Q: The target is a lipocalin family protein from Nitrospirota: MLKTLTMGVFCLMLGACSSVEPAGQLPTALSVDLSRYSGIWHEIARLPMWGQRNCVRSTAEYRLLDSGKVAVRNACTTSTGEEISIEGVATVVDPEHRAKLNVVFDQWAAKLVALLTSSEQGNYWILRVDPDYRLAIVGTPDRDYLWILARTPSIDEASYQDMVSFTQRLGFQTEHLIRAPVSAD

The starting nanobody, numbered sequentially, is: QVQLQESGGGLVQAGGSLRLSCAASGRVSSIDIMGWFRKAPGKEREFVAAINLSGGKTYYADSVKGRFAFSRDNAKNTVYLQMNSLKPEDTAVYYCVAIIVRSSSAGGPDLEVYWGQGTQVTVSS

Predicted starting complex, target first:
Amino acid sequence: MLKTLTMGVFCLMLGACSSVEPAGQLPTALSVDLSRYSGIWHEIARLPMWGQRNCVRSTAEYRLLDSGKVAVRNACTTSTGEEISIEGVATVVDPEHRAKLNVVFDQWAAKLVALLTSSEQGNYWILRVDPDYRLAIVGTPDRDYLWILARTPSIDEASYQDMVSFTQRLGFQTEHLIRAPVSAD
Amino acid sequence: QVQLQESGGGLVQAGGSLRLSCAASGRVSSIDIMGWFRKAPGKEREFVAAINLSGGKTYYADSVKGRFAFSRDNAKNTVYLQMNSLKPEDTAVYYCVAIIVRSSSAGGPDLEVYWGQGTQVTVSS
Repeated sequence: MLKTLTMGVFCLMLGACSSVEPAGQLPTALSVDLSRYSGIWHEIARLPMWGQRNCVRSTAEYRLLDSGKVAVRNACTTSTGEEISIEGVATVVDPEHRAKLNVVFDQWAAKLVALLTSSEQGNYWILRVDPDYRLAIVGTPDRDYLWILARTPSIDEASYQDMVSFTQRLGFQTEHLIRAPVSAD
Repeated sequence: QVQLQESGGGLVQAGGSLRLSCAASGRVSSIDIMGWFRKAPGKEREFVAAINLSGGKTYYADSVKGRFAFSRDNAKNTVYLQMNSLKPEDTAVYYCVAIIVRSSSAGGPDLEVYWGQGTQVTVSS
């Protein structure tokens, strides 16, 4: 009786110690073809950010330029139906893999911040892109922000859960994900 | 939630010097960047200088580089702009700015920008 209780408590304590991914270097996609990455992406889900707080639906459009930079256009529809957008330029900071980019938006304050801070690690990390370039996951190196992207406005539940599990294993706070409306007419 | 108070403006002859001060209050521990802009009659507001408070990195407009210099007093939450070799072209209202970076996210700029009320600098020839 006493030995069985002690073993039960010991087994419970052992079961709690293995589930947490160590905080460490955030891995990215091993190789990205930015011409194939170009075009329109729909936001399927994101972690909360203040700049998108009024957005109901969001898209990102990328275009690989002759310079090797990427033109960026982020757009959203607000809850009142207003469409807003912002443009910027992304620069590749990891030329071997092309999975880490630094995005600077076309606003004076964002440009000033970029001049006064390091851009060596970038703020746009492609964590995963599927072989057919139809699904992608983007995050920030501090894991504070995350976007799950697709070529279509919605994806099937199995694909969504696979991407959520992937980001959870990387240490993102997936319980706070904001999912785009599935019934967006 | 950030207030900025400029001081140190005034009238000075060409070749002279002034030191501007900008004292911050409110959420001062959250401020990442402080800087100066100026507005002259008939001209658009233009960037003058800025400092990243985390590492002290500075950036100056070409028109003032070598003549203007930042310093700061962290205990007073104050930055200073030393203005030397002043020219009539430096005549303007000088505005302090503070920037809080909530995130450097690729999803869009997530910045707070606060302005002071300005201080007049007049450089007579």

A: Every structure and effect described here comes from prediction, and none is confirmed by experiment.

Q: Would R102M+S105A, in the binder's CDR3, disrupt binding to the target?

A: Yes, predicted binding is weaker. Met102 keeps arginine's contact with target Trp50 and adds Met49. Ala105 leaves target Met49 and Tyr145 for Tyr124, Val138 and Trp147, with a backbone hydrogen bond to Tyr62. These new contacts do not explain the decline.

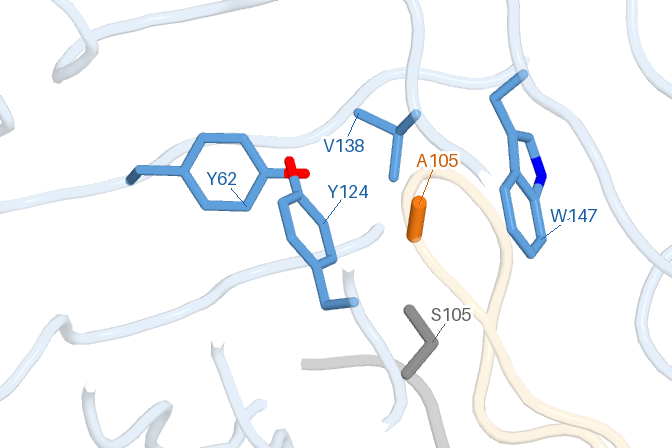
S105A near target Tyr62, Tyr124 and Trp147, with the old binder overlaid on the new pose (old side chain gray, new orange, target blue). Throughout, dashed lines are the polar contacts of just the one model drawn; the discussion ignores those that don't recur across predictions.

Q: Estimate whether N52V+A106N improves, impairs or maintains binding.

A: It likely impairs it severely, and no reliable pose emerges. In the parent sequence, CDR2's Asn52 hydrogen-bonds to the backbone of target Leu116, which valine's side chain cannot do. CDR3's Ala106 sits against target Val103, Asn123 and Tyr124, where a larger, polar asparagine may fit poorly.

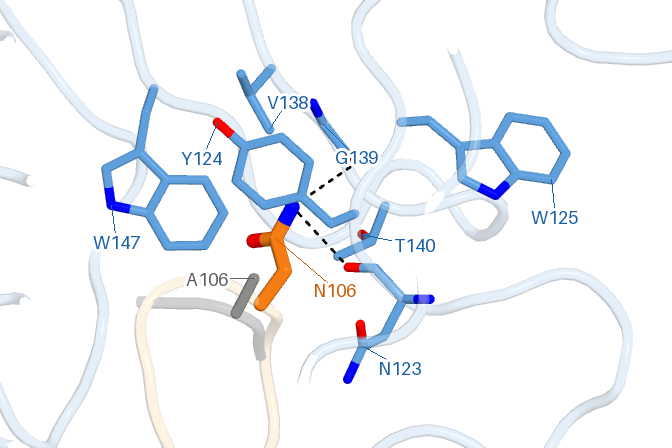
A106N with target Asn123, Tyr124 and Trp147.

Q: Briefly: A50S+P109L and binding?

A: The pair greatly impairs predicted binding. In CDR2, Ser50 still touches target Leu112, though it is more polar than alanine. In CDR3, Leu109 trades proline's contacts with target Ile86 and Phe105 for Gln107 and Ala110. Leaving that hydrophobic patch may be costly, but the serine could also contribute.

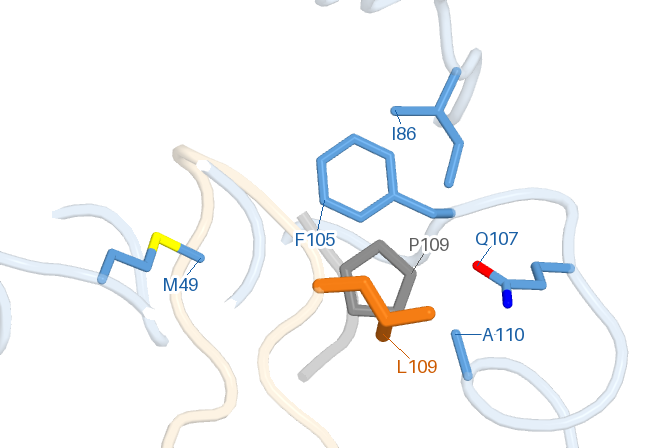
P109L with target Ile86, Phe105, Gln107 and Ala110.

Q: Does the T58L+V113D variant bind less or more avidly than the parent sequence?

A: Far less avidly, the prediction suggests, with no trustworthy pose. CDR2's Thr58 only grazes target Leu116, whereas CDR3's Val113 rests on target Trp108. A short, charged aspartate may cover that ring poorly, although its effect cannot be separated from the leucine's.

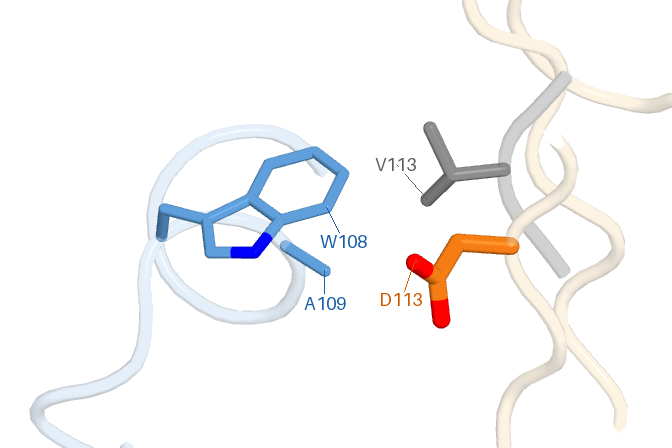
V113D with target Trp108 and Ala109.

Q: What does Y59H+L111S do to the binder's affinity?

A: It lowers the predicted affinity. CDR2's His59 preserves tyrosine's contact with target Leu115. In CDR3, Leu111 covers the target's helical Ala109, Ala110 and Val113, while serine merely brushes that valine. Lost hydrophobic packing is a plausible cause.

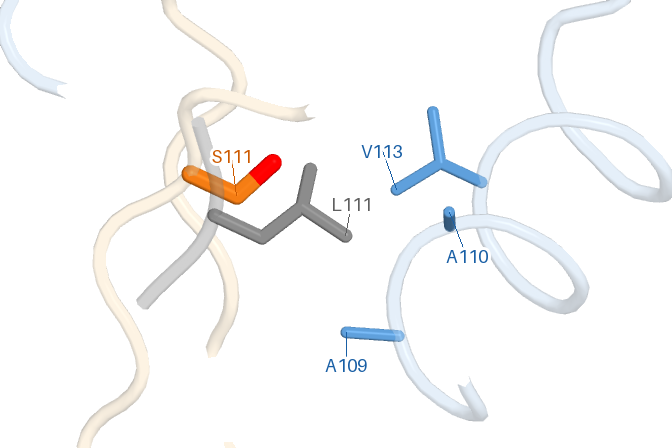
L111S with target Ala109, Ala110 and Val113.

Q: Would V97G+I99V, at the base of CDR3, disrupt binding?

A: Yes, modelled binding is badly disrupted. Val97 lightly touches target Trp108, and glycine makes no lasting contact. Val99 still meets that tryptophan, as isoleucine does. These small changes hardly explain so large a drop, though trimming both side chains might loosen the loop's support.

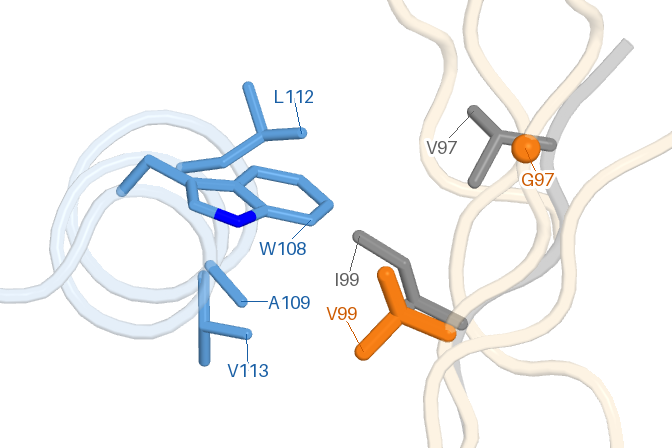
V97G+I99V with target Trp108, Ala109 and Leu112.

Q: Is R102I+G107E likely to improve, impair or maintain binding?

A: It likely impairs it. In CDR3, Ile102 loses arginine's contact with target Trp50. Glu107 fills space that glycine scarcely uses, meeting target Met49 and Trp147 and hydrogen-bonding to Asn74. Losing the Trp50 contact, or partly burying a charge, may outweigh those gains.

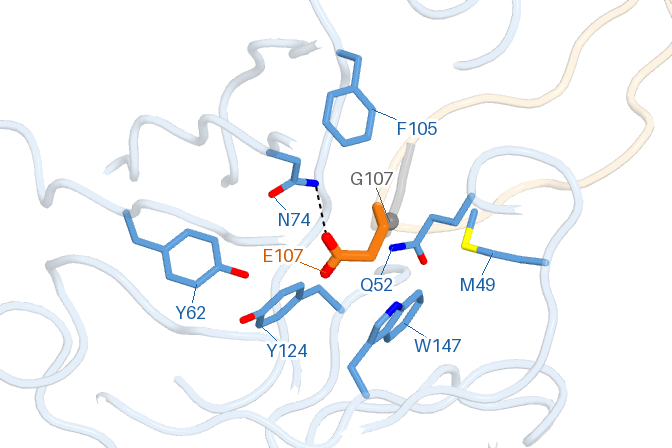
G107E with target Met49, Asn74 and Trp147.

Q: Briefly: G107M+G108M and binding?

A: The pair improves predicted binding and is carried forward in the parent sequence. Both CDR3 glycines make only glancing contact. Met107 now lies against target Trp147 and Leu149, and its backbone hydrogen-bonds to Asn74, while binder Ala106 loses its own bond there. Met108 reaches target Gln52, Asn74, Ala75 and Cys76. Flexible, nonpolar side chains seem to fill unused space.

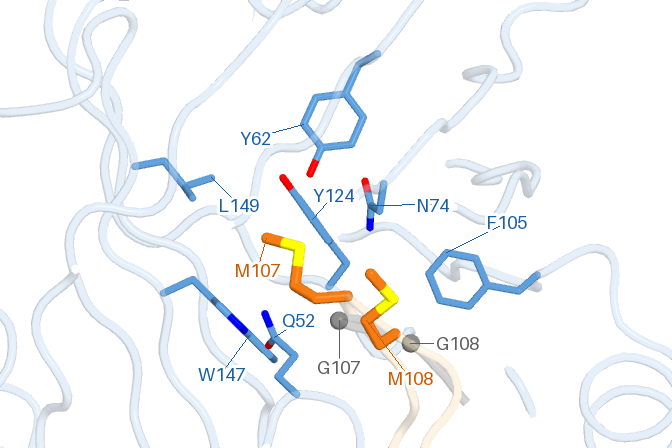
G107M+G108M with target Gln52, Asn74, Trp147 and Leu149.

Q: Does A50K+V113E bind less or more avidly than this parent sequence?

A: Far less avidly in the prediction, which finds no dependable pose. CDR2's small Ala50 sits against target Leu112, where a long, charged lysine probably fits badly. Glutamate also puts a charge where binder Val113 meets target Trp108, so this round cannot assign the loss.

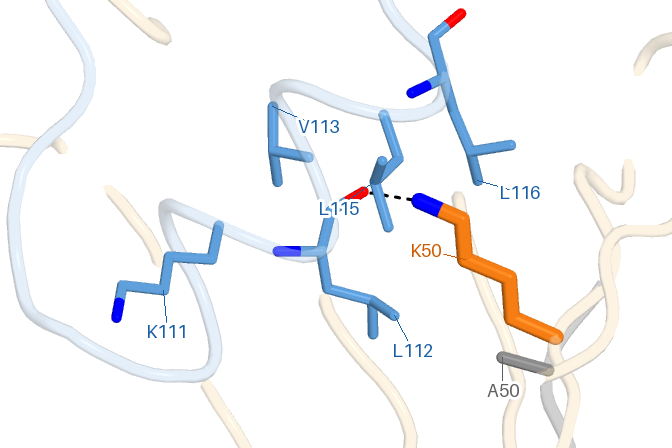
A50K with target Leu112, Leu115 and Leu116.

Q: What does K57T+A106P do to affinity?

A: It raises the predicted affinity, and both substitutions join the parent sequence. In CDR2, Thr57 gives up lysine's hydrogen bond to the backbone of target Leu115 and only skims Leu116. In CDR3, Pro106 keeps alanine's contacts with target Asn123 and Tyr124, adds Val103 and Trp147, and restores the backbone bond to Asn74. Its compact ring may fill the site and stiffen the loop, though neither substitution is tried alone.

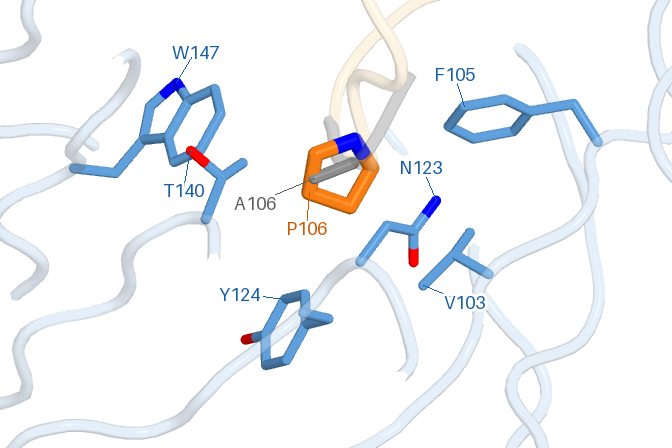
A106P with target Val103, Asn123, Tyr124 and Trp147.

Q: Would S103E+V113E, both in CDR3, disrupt binding?

A: No, predicted binding looks undisturbed, and the parent sequence stays. Ser103 rests on target Tyr145. Glu103 adds Met49 and Trp50, and hydrogen-bonds to Tyr145 and the backbone of Trp50 and Gly51. Glu113 keeps valine's contact with target Trp108 and adds a hydrogen bond, so an acid can be accommodated here. Binder Met107 and Met108 lose some packing, perhaps offsetting the gains.

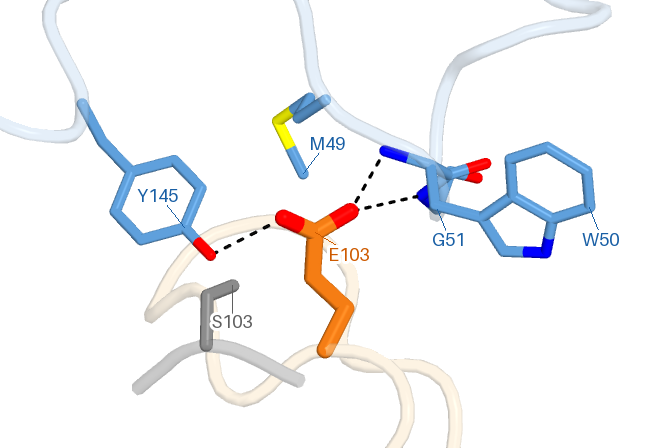
S103E with target Met49, Trp50, Gly51 and Tyr145.

Q: Estimate whether M107Q+P109V improves, impairs or maintains binding.

A: It likely maintains it, so neither substitution is kept. Gln107 retains methionine's backbone bond to target Asn74 and its contact with Trp147, but loses Tyr124. Val109 stays on target Phe105 while giving up proline's contacts with Ile86 and Gln107. The retained contacts may be the ones that matter most.

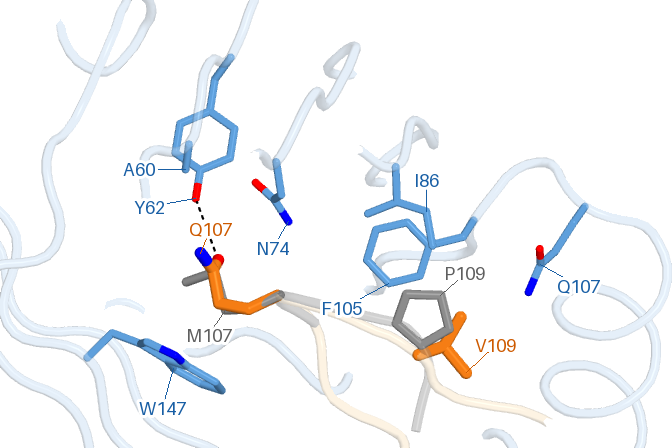
M107Q+P109V with target Asn74, Phe105 and Trp147.

Q: Briefly: P106Y+M107K and binding?

A: The pair sharply impairs predicted binding. Tyr106 keeps most of proline's contacts, exchanging target Asn123 for Val138. Lys107 stays on target Trp147, leaves Tyr124, reaches Gln52 and hydrogen-bonds to the backbone of Thr59. Meanwhile binder Asp110 loses its hold on target Met49 and Gly51. Added bulk or a buried charge may be displacing CDR3.

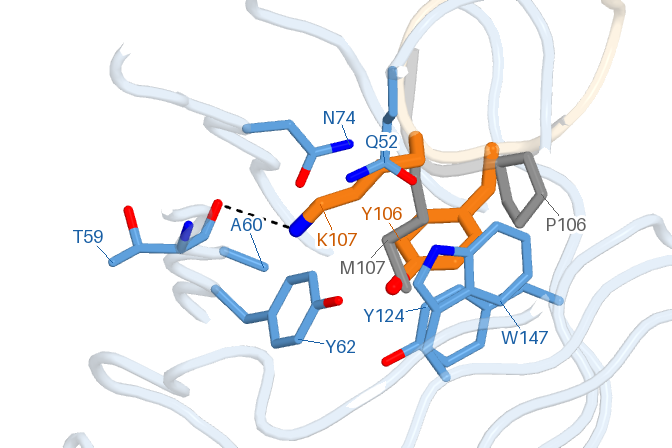
P106Y+M107K with target Gln52, Thr59, Tyr124 and Trp147.

Q: Does S103Q+P109V bind less or more avidly than the parent sequence?

A: More avidly, according to the prediction, and it becomes the parent sequence. Gln103 reaches beyond serine to target Met49 and Trp50, hydrogen-bonding to Tyr145 and the backbone of Trp50 and Gly51. Val109 again keeps only Phe105 of proline's target contacts, and binder Asp110 gains a hydrogen bond to target Trp50. Glutamine offers glutamate's reach without its charge, which may help, but it is not tried without the valine.

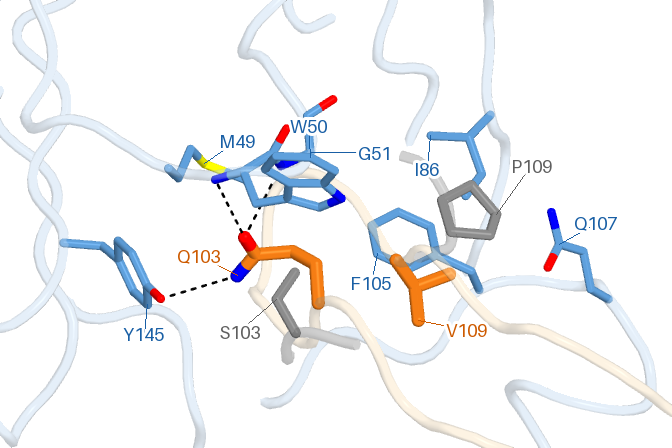
S103Q+P109V near target Trp50, Gly51, Phe105 and Tyr145, with the old binder overlaid on the new pose.

Q: What does V101L+P106W, in CDR3, do to affinity?

A: It lowers the predicted affinity steeply. Leu101 touches target Val113 just as valine does. Trp106 gains target Ala60, Asn74 and Val138 but leaves Asn123 and Thr140, and binder Leu111 comes away from target Ala110 and Val113. The large ring may be accommodated at the expense of packing on the helix.

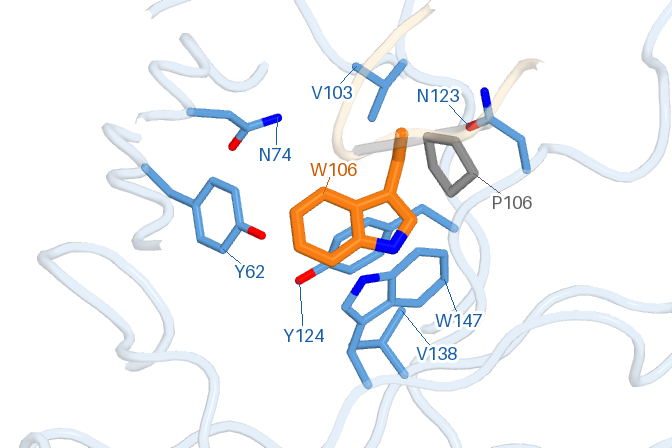
P106W with target Asn74, Val103, Tyr124 and Trp147.

Q: Would I99L+P106Y disrupt binding?

A: Yes, predicted binding is heavily disrupted. Leu99 keeps isoleucine's contact with target Trp108 but swaps Ala109 for Leu112. Tyr106 only grazes target Val103, Asn123 and Tyr124, where proline sits snugly, and binder Leu111 again loses target Ala110 and Val113. Every round with an aromatic at 106 fares much worse, suggesting a size limit, though another substitution always accompanies it.

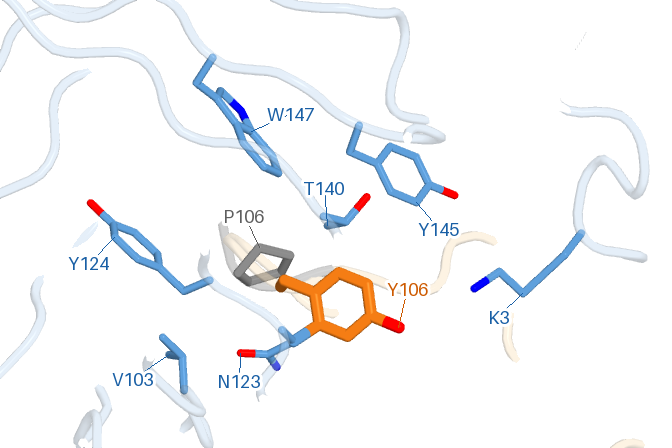
P106Y with target Val103, Asn123, Tyr124 and Trp147.

Q: Which design is best overall?

A: The one carrying K57T+S103Q+A106P+G107M+G108M+P109V. Its interface is confidently modelled, and its predicted binding is far better than the starting nanobody's.

Its sequence is: QVQLQESGGGLVQAGGSLRLSCAASGRVSSIDIMGWFRKAPGKEREFVAAINLSGGTTYYADSVKGRFAFSRDNAKNTVYLQMNSLKPEDTAVYYCVAIIVRQSSPMMVDLEVYWGQGTQVTVSS

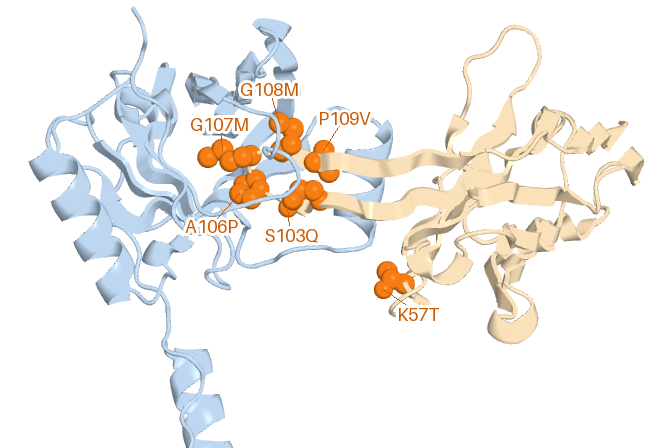
The final complex, with the target pale blue, the binder pale orange and the side chains that differ from the start as orange spheres.

Q: What does this target want from a binder?

A: The predictions favor hydrophobic cover for the target's helical stretch. Binder Phe37, Ile99, Val113 and Trp115 gather around target Trp108, while Phe47 and a small Ala50 meet target Leu112. Binder Ile33, Val101 and Leu111 cover target Val113, Tyr59 lies on target Leu115, and Asn52 bonds to the backbone of target Leu116.

Along CDR3, they favor a long, neutral hydrogen-bonding side chain at 103, which joins binder Arg102 and Asp110 at target Trp50. Position 106 suits a compact proline against target Tyr124 and Trp147. Long, uncharged side chains suit 107 and 108, near target Trp147 and Ile86 respectively, and valine or proline at 109 holds target Phe105.

They argue against aromatics or asparagine at 106, charge at 107, polar residues at 50, leucine at 109, replacing Asn52 or Arg102, and shrinking Val97, Ile99 or Leu111. All substitutions come in pairs, so these preferences remain inferences, and extra contacts alone do not ensure better predicted binding.